# An antibody Fv against the basic loop of YbcJ

At the centre of this site on YbcJ, a putative RNA-binding protein from Escherichia coli, sat an arginine held by three glutamates of the starting antibody. It projected from a loop rich in basic residues, with an acidic patch and some exposed hydrophobic surface nearby.

Target sequence: MATFSLGKHPHVELCDLLKLEGWSESGAQAKIAIAEGQVKVDGAVETRKRCKIVAGQTVSFAGHSVQVVA

Starting Fv: VH: EVQLVESGGGLVQPGGSLRLSCAASGFTFEYYAMNWVRQAPGKGLEWVGEIEHFFSDGTTHYAESVKGRFTISRDDSKNSLYLQMNSLKTEDTAVYYCAREPEVGGPGSTEPRENVPWGQGTTVTVSS VL: DIVMTQTPLSLSVTPGQPASISCKSSQSLAPNGRNPYLNWVLQKPGQSPQRLIYEVSKRYSGVPDRFSGSGSGTDFTLKISRVEAEDVGVYYCMQDLLDYTFGQGTKLEIK

Modelled complex:
């Protein structure tokens, strides 16, 4: 499974994760995809664009997935 | 406690420039997106723009009415948000507020969101 | 852009009576039908705006339970079950799906 490192930060916002992973072409597309229920965190649909994602969580969208790590 | 204090307002002629500041305290400033909102005399609230936090590379977004004339910036080492206003027009006359994005909890969070206060505002008057 | 339209623009309410404010958006704020990006903000006389409601119906910490929100899609309502003198001010709905847009405001007065 691919990983996303938080580096020194305690979390990443869900919309930023999609953009940084390149799963969306823009921040606006990421926000719409989340609002439409296309994104899951730990297997559950998350619709809040600025939801905090922390180390240990898995995010999936459109056949892609990553585990967020410290 | 969270505090946001705007400053830098004043009287300026059309075509002039002015720089507003917002001093933040009581939270880790670099973790939050920040907004400017304005209110013309006797009118409602109007969003001016947003600057994203560090992890989002500091991307800015603007209302169409101010694009190309206003620039939002931040200095995380000074816990400060700025609004540079150029080519000012009389319709830019307003009280300008800064506001922090609310904290959104993690997945499954059910706790009420913390109610972060807006700043008290700073007045900009554009008049000849 | 998303236009937010409030009705009424002004209302006078006897203390202790309910109040209701409608807000319509020009497009759906919740494509999935969940957790719409609709918020309510209050500006009391002479004060900065303060947040009341997020995600249509959820109260910010410290907001009294006499404030309730409802609605879906494009139609939203803020209700105050029993208006108190401290509730006077201008109420704005606001969407935050992509950019931010406020309604025109509804002035609430006590009569």
């Amino acid at each position: 499974m691919a990983t996303f490192s938080l580096g020194k930060h305690p979390h990443v916002e869900l919309c930023d994760l999609l953009k940084l992973e390149g799963w969306s072409e823009s921040g606006a597309q990421a926000k719409i995809a989340i609002a439409e229920g296309q994104v899951k965190v730990d297997g559950a649909v998350e619709t809040r664009k600025r939801c905090k994602i922390v180390a240990g969580q898995t995010v999936s969208f459109a056949g892609h997935s990553v585990q967020v790590v410290a | 406690e969270v505090q946001l204090v705007e400053s830098g307002g004043g009287l300026v002629q059309p075509g002039g420039s002015l720089r507003l500041s917002c001093a933040a305290s009581g939270f880790t400033f670099e973790y939050y997106a920040m907004n400017w909102v304005r209110q013309a005399p006797g009118k409602g609230l109007e969003w001016v723009g947003e600057i994203e936090h560090f992890f989002s590379d500091g991307t800015t977004h603007y209302a169409e009415s101010v694009k190309g004339r206003f620039t939002i910036s931040r200095d995380d080492s000074k816990n400060s948000l700025y609004l540079q206003m150029n080519s000012l027009k009389t319709e830019d006359t307003a009280v300008y507020y800064c506001a922090r994005e609310p904290e959104v909890g993690g997945p499954g969070s059910t706790e009420p969101r913390e109610n972060v206060p807006w700043g008290q505002g700073t007045t900009v008057t554009v008049s000849s | 852009d998303i236009v937010m339209t409030q009705t009424p623009l002004s209302l006078s309410v006897t203390p202790g009576q309910p109040a209701s404010i409608s807000c319509k958006s020009s497009q759906s704020l919740a494509p999935n039908g969940r957790n719409p990006y609709l918020n309510w903000v209050l500006q009391k006389p002479g004060q900065s705006p303060q947040r009341l409601i997020y995600e249509v119906s959820k109260r910010y910490s410290g907001v009294p339970d006499r404030f309730s929100g409802s609605g879906s899609g494009t139609d939203f309502t803020l209700k105050i079950s029993r208006v108190e003198a401290e509730d006077v001010g201008v109420y704005y709905c606001m969407q935050d799906l992509l950019d931010y847009t406020f309604g025109q405001g509804t002035k609430l007065e006590i009569k």

Every structure here was predicted, and every binding outcome was inferred from those models without any measurement. Antibody residues carry H: or L: for the heavy or light chain, and target residues have no prefix. Numbering runs sequentially along each chain. Each mutant was made from, and compared with, the best design up to that point, called the baseline.

The arginine was R50, and its partners were H:E50, H:E52 and H:E101. CDR-H3 followed the basic loop from R48 to K52, CDR-H2 covered the surface between H9 and L20, and the light chain met A35, T47 and K49.

## The acidic patch and the surface around H9

The first mutant was H:H53K + L:R34G. The histidine in CDR-H2 had hydrogen-bonded to E13 and D16, while the arginine in CDR-L1 had rested against T47. The pair was predicted to improve binding and became the baseline. H:K53 formed salt bridges with both acids, which may have outweighed its closeness to the positive R50, and L:G34 only grazed T47. The share of each mutation could not be separated.

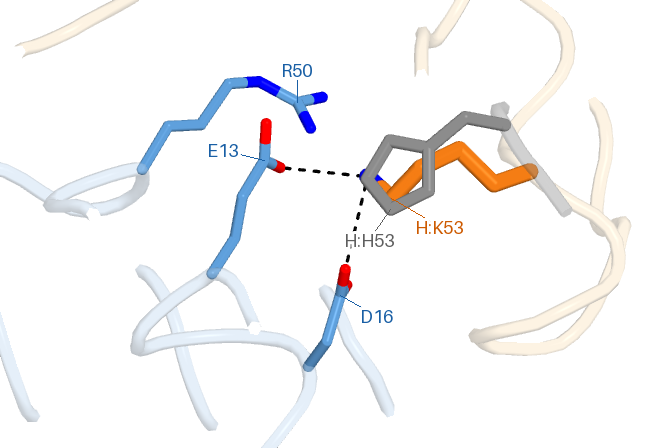
H:H53K beside E13, D16 and R50, with the old side chain in gray, the new one in orange and target residues in blue. In every panel, a dashed line is a polar contact in that particular model; the text counts only contacts that most of the models share.

In H:F55W + H:G108Y, the phenylalanine had lain against H9, V12 and L20, and the CDR-H3 glycine had just reached R48. The combination was predicted to be neutral and was not kept. The larger indole added F4, D16 and a hydrogen bond to the H11 backbone, and the tyrosine bonded to D42. H:S56 lost its contact with D16, but it was unclear why the gains brought no net benefit.

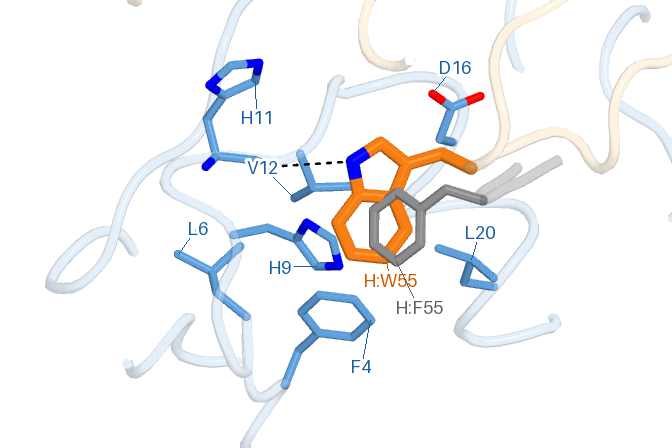
H:F55W among F4, H9, H11, V12, D16 and L20.

Next came H:Y31M + H:D57Q + H:E101Y + L:G33Y. H:Y31 had covered H9 and P10, H:D57 had touched K19, H:E101 had paired with R50, and L:G33 had skimmed T47. This mutant was expected to be a far weaker binder. The methionine met H9 and H11, the glutamine found no lasting partner, and L:Y33 reached G37 and V45. H:Y101 still lay against R50 but could not balance its charge, a plausible cause among four simultaneous changes.

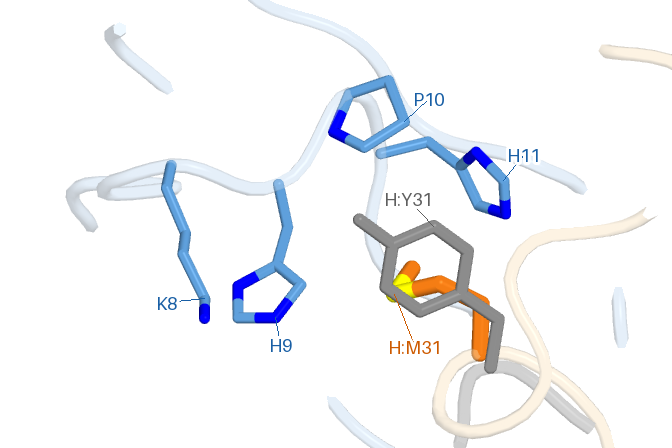
H:Y31M with K8, H9, P10 and H11.

H:K53N + H:F55W + H:R113Y + L:A30G replaced the lysine bridging E13 and D16, the phenylalanine over H9, V12 and L20, and two residues without steady contacts. Together they were predicted to be beneficial, and all four were carried forward. H:N53 hydrogen-bonded to both acids without placing a positive charge near R50, and H:W55 again added F4, D16 and the H11 backbone. H:Y113 and L:G30 only brushed R48 and A35, respectively. The contacts pointed to CDR-H2, where tryptophan may have been more useful alongside asparagine than lysine.

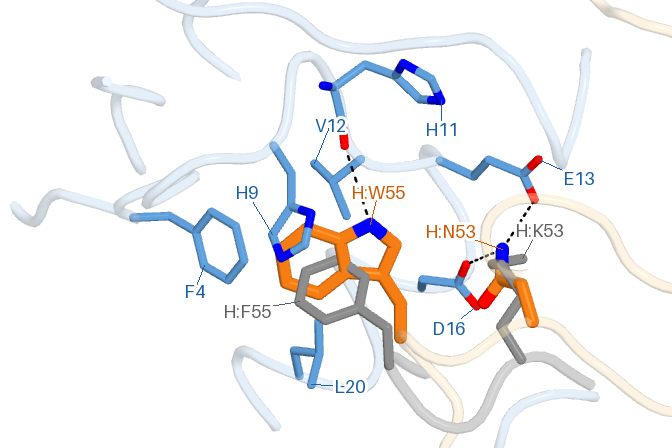
H:K53N and H:F55W with F4, H9, H11, V12, E13, D16 and L20.

## Along the basic loop

H:E103D + L:P36Y shortened a glutamate that had lain along K52 in a salt bridge and replaced a proline with no regular partner. The predicted effect was neutral, so the baseline stood. Aspartate kept the salt bridge and the tyrosine made no steady contact, suggesting that the acid's length mattered little.

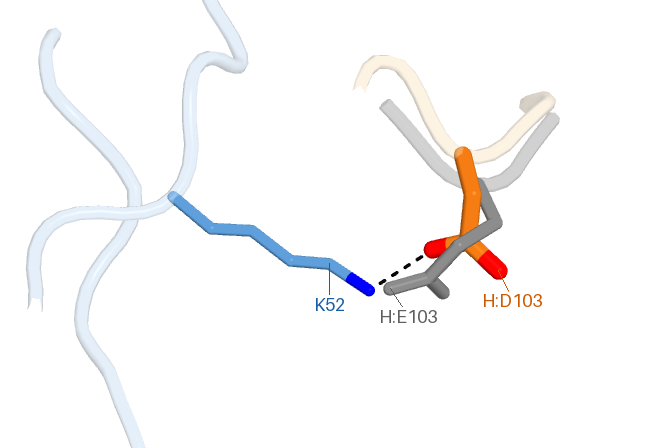
H:E103D opposite K52.

Two peripheral tyrosines changed in H:Y32F + H:Y113S, the first having had no consistent target contact and the second only a glancing one with R48. The mutant was expected to be neither a stronger nor a weaker binder and was set aside. Neither new residue engaged the target, so the hydroxyl at H:32 and the ring at H:113 both seemed dispensable.

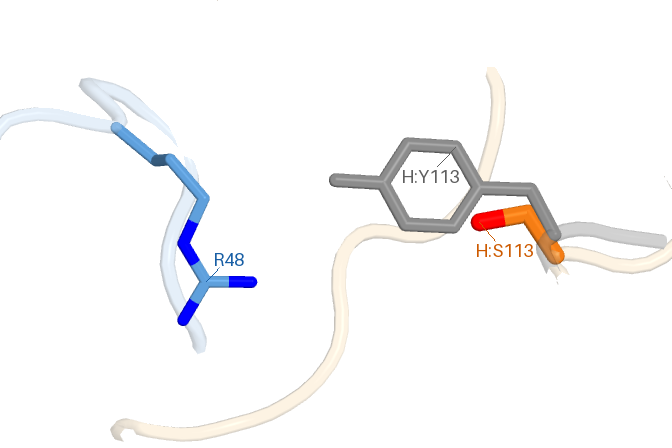
H:Y113S shown with R48.

H:F54Q + H:G105E + H:P107I + L:Y37V altered three loops. H:F54 had touched H9, H:G105 had made a backbone hydrogen bond with K52, and H:P107 had nestled against V41, C51 and Q57. L:Y37 had lain against A35 and K49 while bonding to the backbone of T47 and K49. The set was predicted to impair binding. The glutamine bonded to H9, the H:E105 backbone bonded to R48, and isoleucine retained V41 and C51. Valine kept none of the tyrosine's contacts, making it a likely contributor, though H:Y31 also lost hold of H9 and P10.

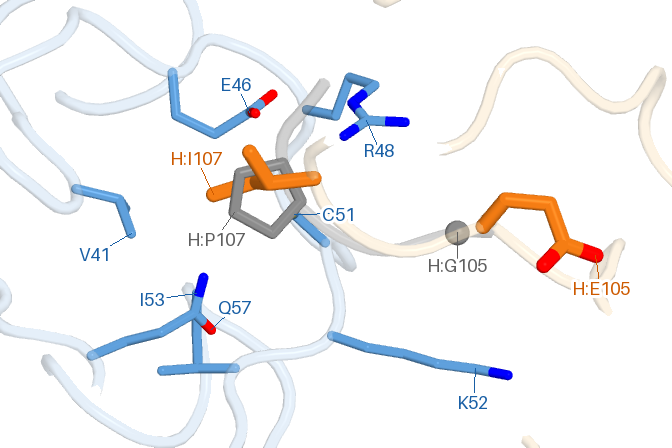
H:P107I and H:G105E with V41, R48, C51, K52 and Q57.

In H:A33W + H:G106V, the alanine had scarcely reached R50 and the glycine backbone had bonded to R48. These mutations were predicted to be neutral and were not retained. Valine preserved the backbone bond, while tryptophan spread over C15, K31 and R50. That gain may have been cancelled by the loss of the salt bridges from H:E50 and H:E52 to R50.

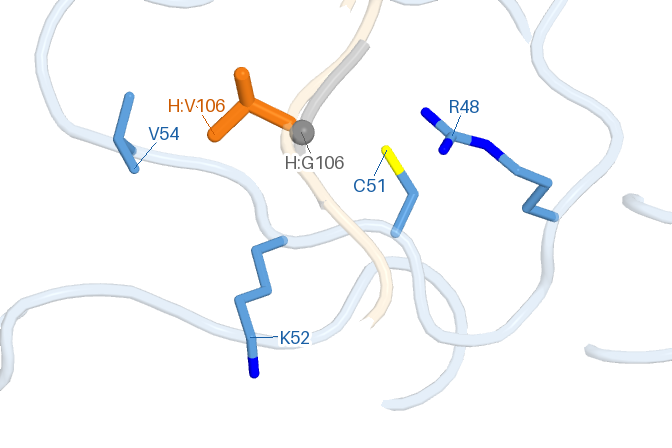
H:G106V with R48, C51, K52 and V54.

## CDR-L1 and CDR-H3 around T47 to K49

H:P107E + L:Y37L changed the proline on V41, C51 and Q57 and the tyrosine spanning A35, T47 and K49. A weaker binder was expected. The glutamate made only marginal contact with V54, and leucine settled against R48. The pose shifted, and H:E101 lost its salt bridge to R50. A charge probably suited the proline's largely nonpolar site poorly, and leucine had no hydroxyl to offer the target backbone.

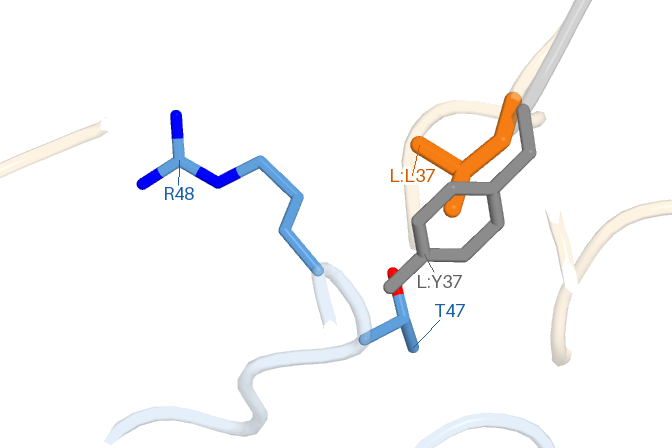
L:Y37L with T47 and R48, the old binder laid onto the new pose.

H:S109Y + L:Y37M replaced the same tyrosine along with a serine at the fringe of R48. This pair was predicted to be deleterious. H:Y109 stayed just as peripheral, while methionine leaned on R48 without the bonds to T47 and K49. Since H:P107 was intact, this was stronger evidence that losing L:Y37 carried a cost of its own.

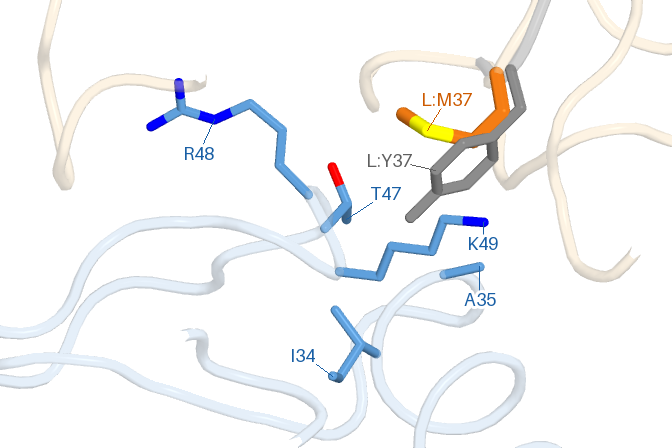
L:Y37M with I34, A35, T47, R48 and K49.

## The rim of the interface and D42

Neither residue replaced in H:Y32S + L:P36Y had been in steady contact with the target. The mutations were predicted to impair binding severely. The new residues made no steady contact either, but hydrogen bonds from H:N53 to E13 and from L:Y37 to K49 disappeared. Because L:P36Y had been tolerated earlier, suspicion fell on the serine. An aromatic ring at H:32 may have supported the binding loops, although direct contacts did not explain so large an effect.

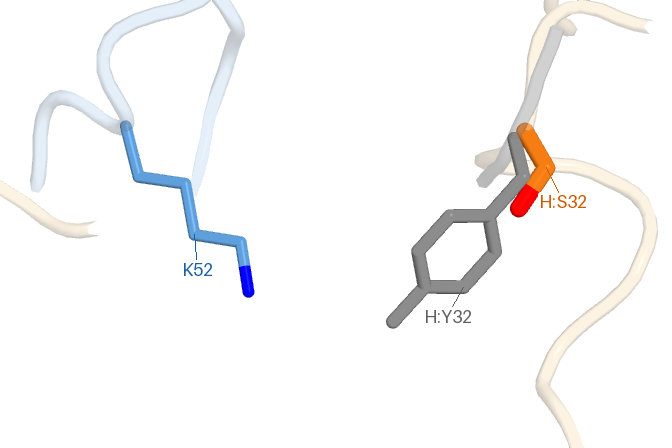
H:Y32S shown with K52.

H:Y32F + H:G108Y changed that same noncontacting CDR-H1 tyrosine and the glycine at the edge of R48. Expected to be a stronger binder, this mutant became the baseline. H:Y108 lay against D42 and hydrogen-bonded to it, H:V104 gained C51, and H:F32 remained off the target. The D42 contact was the likelier source, as H:Y32F had been part of a neutral pair. So had H:G108Y on an earlier baseline, however, so any benefit apparently depended on context.

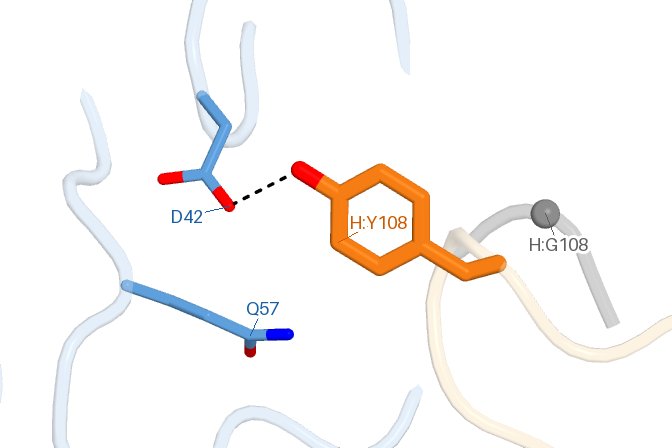
H:G108Y with D42 and Q57.

H:E103D + L:P36Y was then repeated on this baseline, where the glutamate still paired with K52 and the proline now touched T47. Again it was predicted to be neutral and was left out. The salt bridge survived, and the tyrosine gave up T47 at no evident cost.

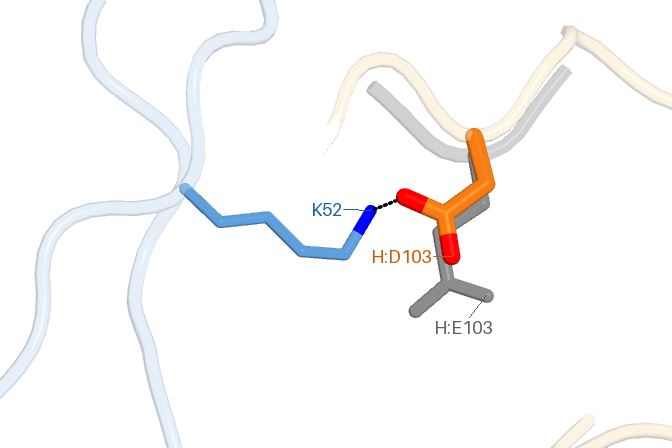
H:E103D next to K52.

H:Y113R + L:G30A restored two starting residues, removing a tyrosine that by now hydrogen-bonded to R48 and a glycine that grazed A35. Binding was predicted to be essentially unchanged, and the baseline stayed. Arginine had no stable partner, and alanine remained at the margin of A35. This supported the idea that the earlier four-mutation gain had come mainly from CDR-H2.

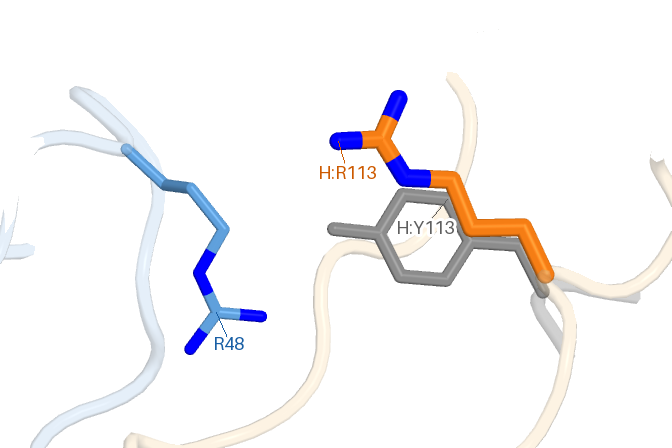
H:Y113R shown with R48.

## The hydrophobic patches at V41 and V12

H:P107Y + L:Y37Q exchanged the proline against V41, C51 and Q57 and the tyrosine holding the T47 and K49 backbone. The result was predicted to be deleterious. H:Y107 met V41 and E46 and made a backbone bond to R48, but left C51 and Q57. Glutamine hardly reached its predecessor's partners, and the bond from L:L97 to K49 and the bridge from H:E52 to R50 were lost. Polarity alone seemed insufficient at L:37, though either mutation could have contributed.

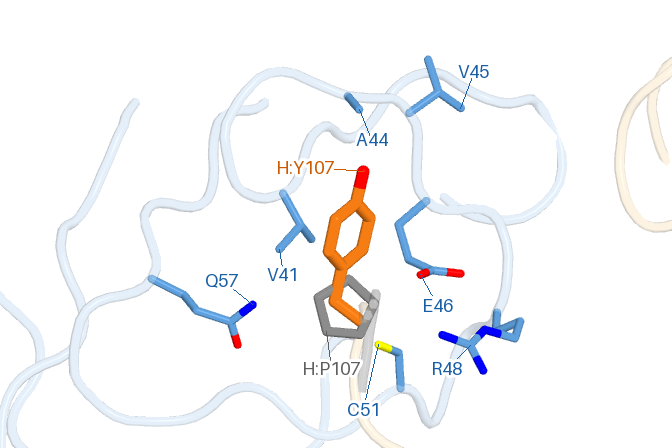
H:P107Y with V41, E46, R48, C51 and Q57.

H:W55F + H:Y108G reverted the tryptophan covering F4, H9, V12, D16 and L20 and the tyrosine bonded to D42. This was predicted to impair binding. Phenylalanine kept all of those partners except F4, and glycine lost D42, suggesting that at least one of the two larger side chains was useful in this background.

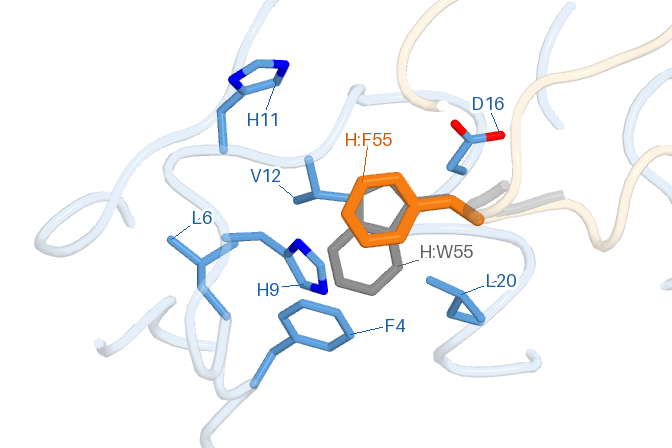
H:W55F among F4, H9, V12, D16 and L20.

H:W55F + H:G105R combined that tryptophan reversion with a change to the glycine bonded to the K52 backbone. The mutant was expected to be about as strong a binder as the baseline, which was retained. Contact with F4 was again lost, the H:R105 backbone bonded to R48, H:V104 took over the K52 bond, and H:P107 left its patch. Unless the arginine was compensating, the preceding loss probably owed more to removing H:Y108 than H:W55.

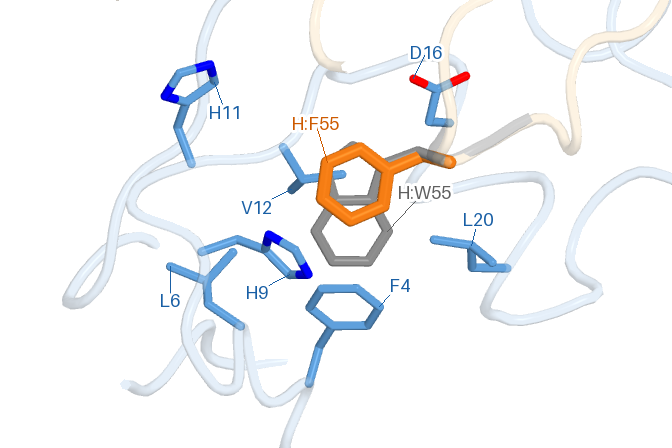
H:W55F with F4, L6, H9, H11, V12, D16 and L20.

## The whole interface

The best design carried H:Y32F + H:H53N + H:F55W + H:G108Y + H:R113Y + L:A30G + L:R34G. It was expected to be a far stronger binder than the starting Fv, and its interface was modelled with confidence.

Final Fv: VH: EVQLVESGGGLVQPGGSLRLSCAASGFTFEYFAMNWVRQAPGKGLEWVGEIENFWSDGTTHYAESVKGRFTISRDDSKNSLYLQMNSLKTEDTAVYYCAREPEVGGPYSTEPYENVPWGQGTTVTVSS VL: DIVMTQTPLSLSVTPGQPASISCKSSQSLGPNGGNPYLNWVLQKPGQSPQRLIYEVSKRYSGVPDRFSGSGSGTDFTLKISRVEAEDVGVYYCMQDLLDYTFGQGTKLEIK

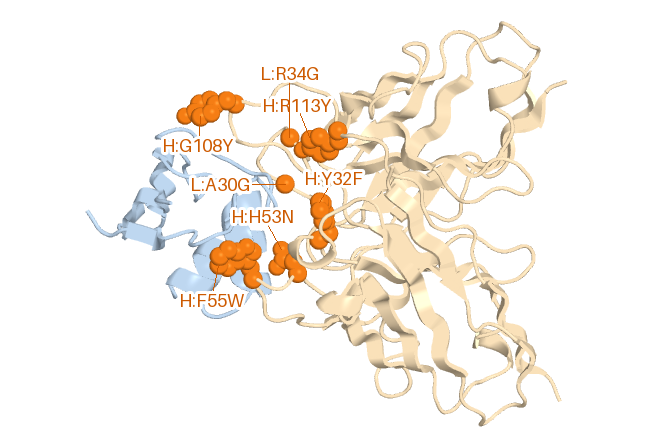
The final complex, with the target in pale blue, the binder in pale orange and side chains that differ from the start as orange spheres.

The predictions favored a binder that met the basic loop with both charge and hydrogen bonds. That meant glutamates at H:50, H:52 and H:101 around R50, either acid at H:103 for K52, and backbone bonds from CDR-H3 and CDR-L3. They also favored tyrosine at L:37, bonded to the T47 and K49 backbone. Every mutant replacing it was predicted to be weaker, although each also altered CDR-H3.

Around that core, the preferred combination was a neutral hydrogen-bonding residue at H:53 for E13 and D16, an aromatic at H:55 over V12 and L20, and tyrosine at H:108 for D42. Tryptophan at H:55 was not clearly better than phenylalanine by itself, and proline remained the safest choice at H:107 without being shown essential. H:113 and L:30 were permissive. The predictions argued against trading away the salt bridges to R50 for bulk, replacing L:Y37, or removing the ring at H:32, even though that ring made no steady contact with the target.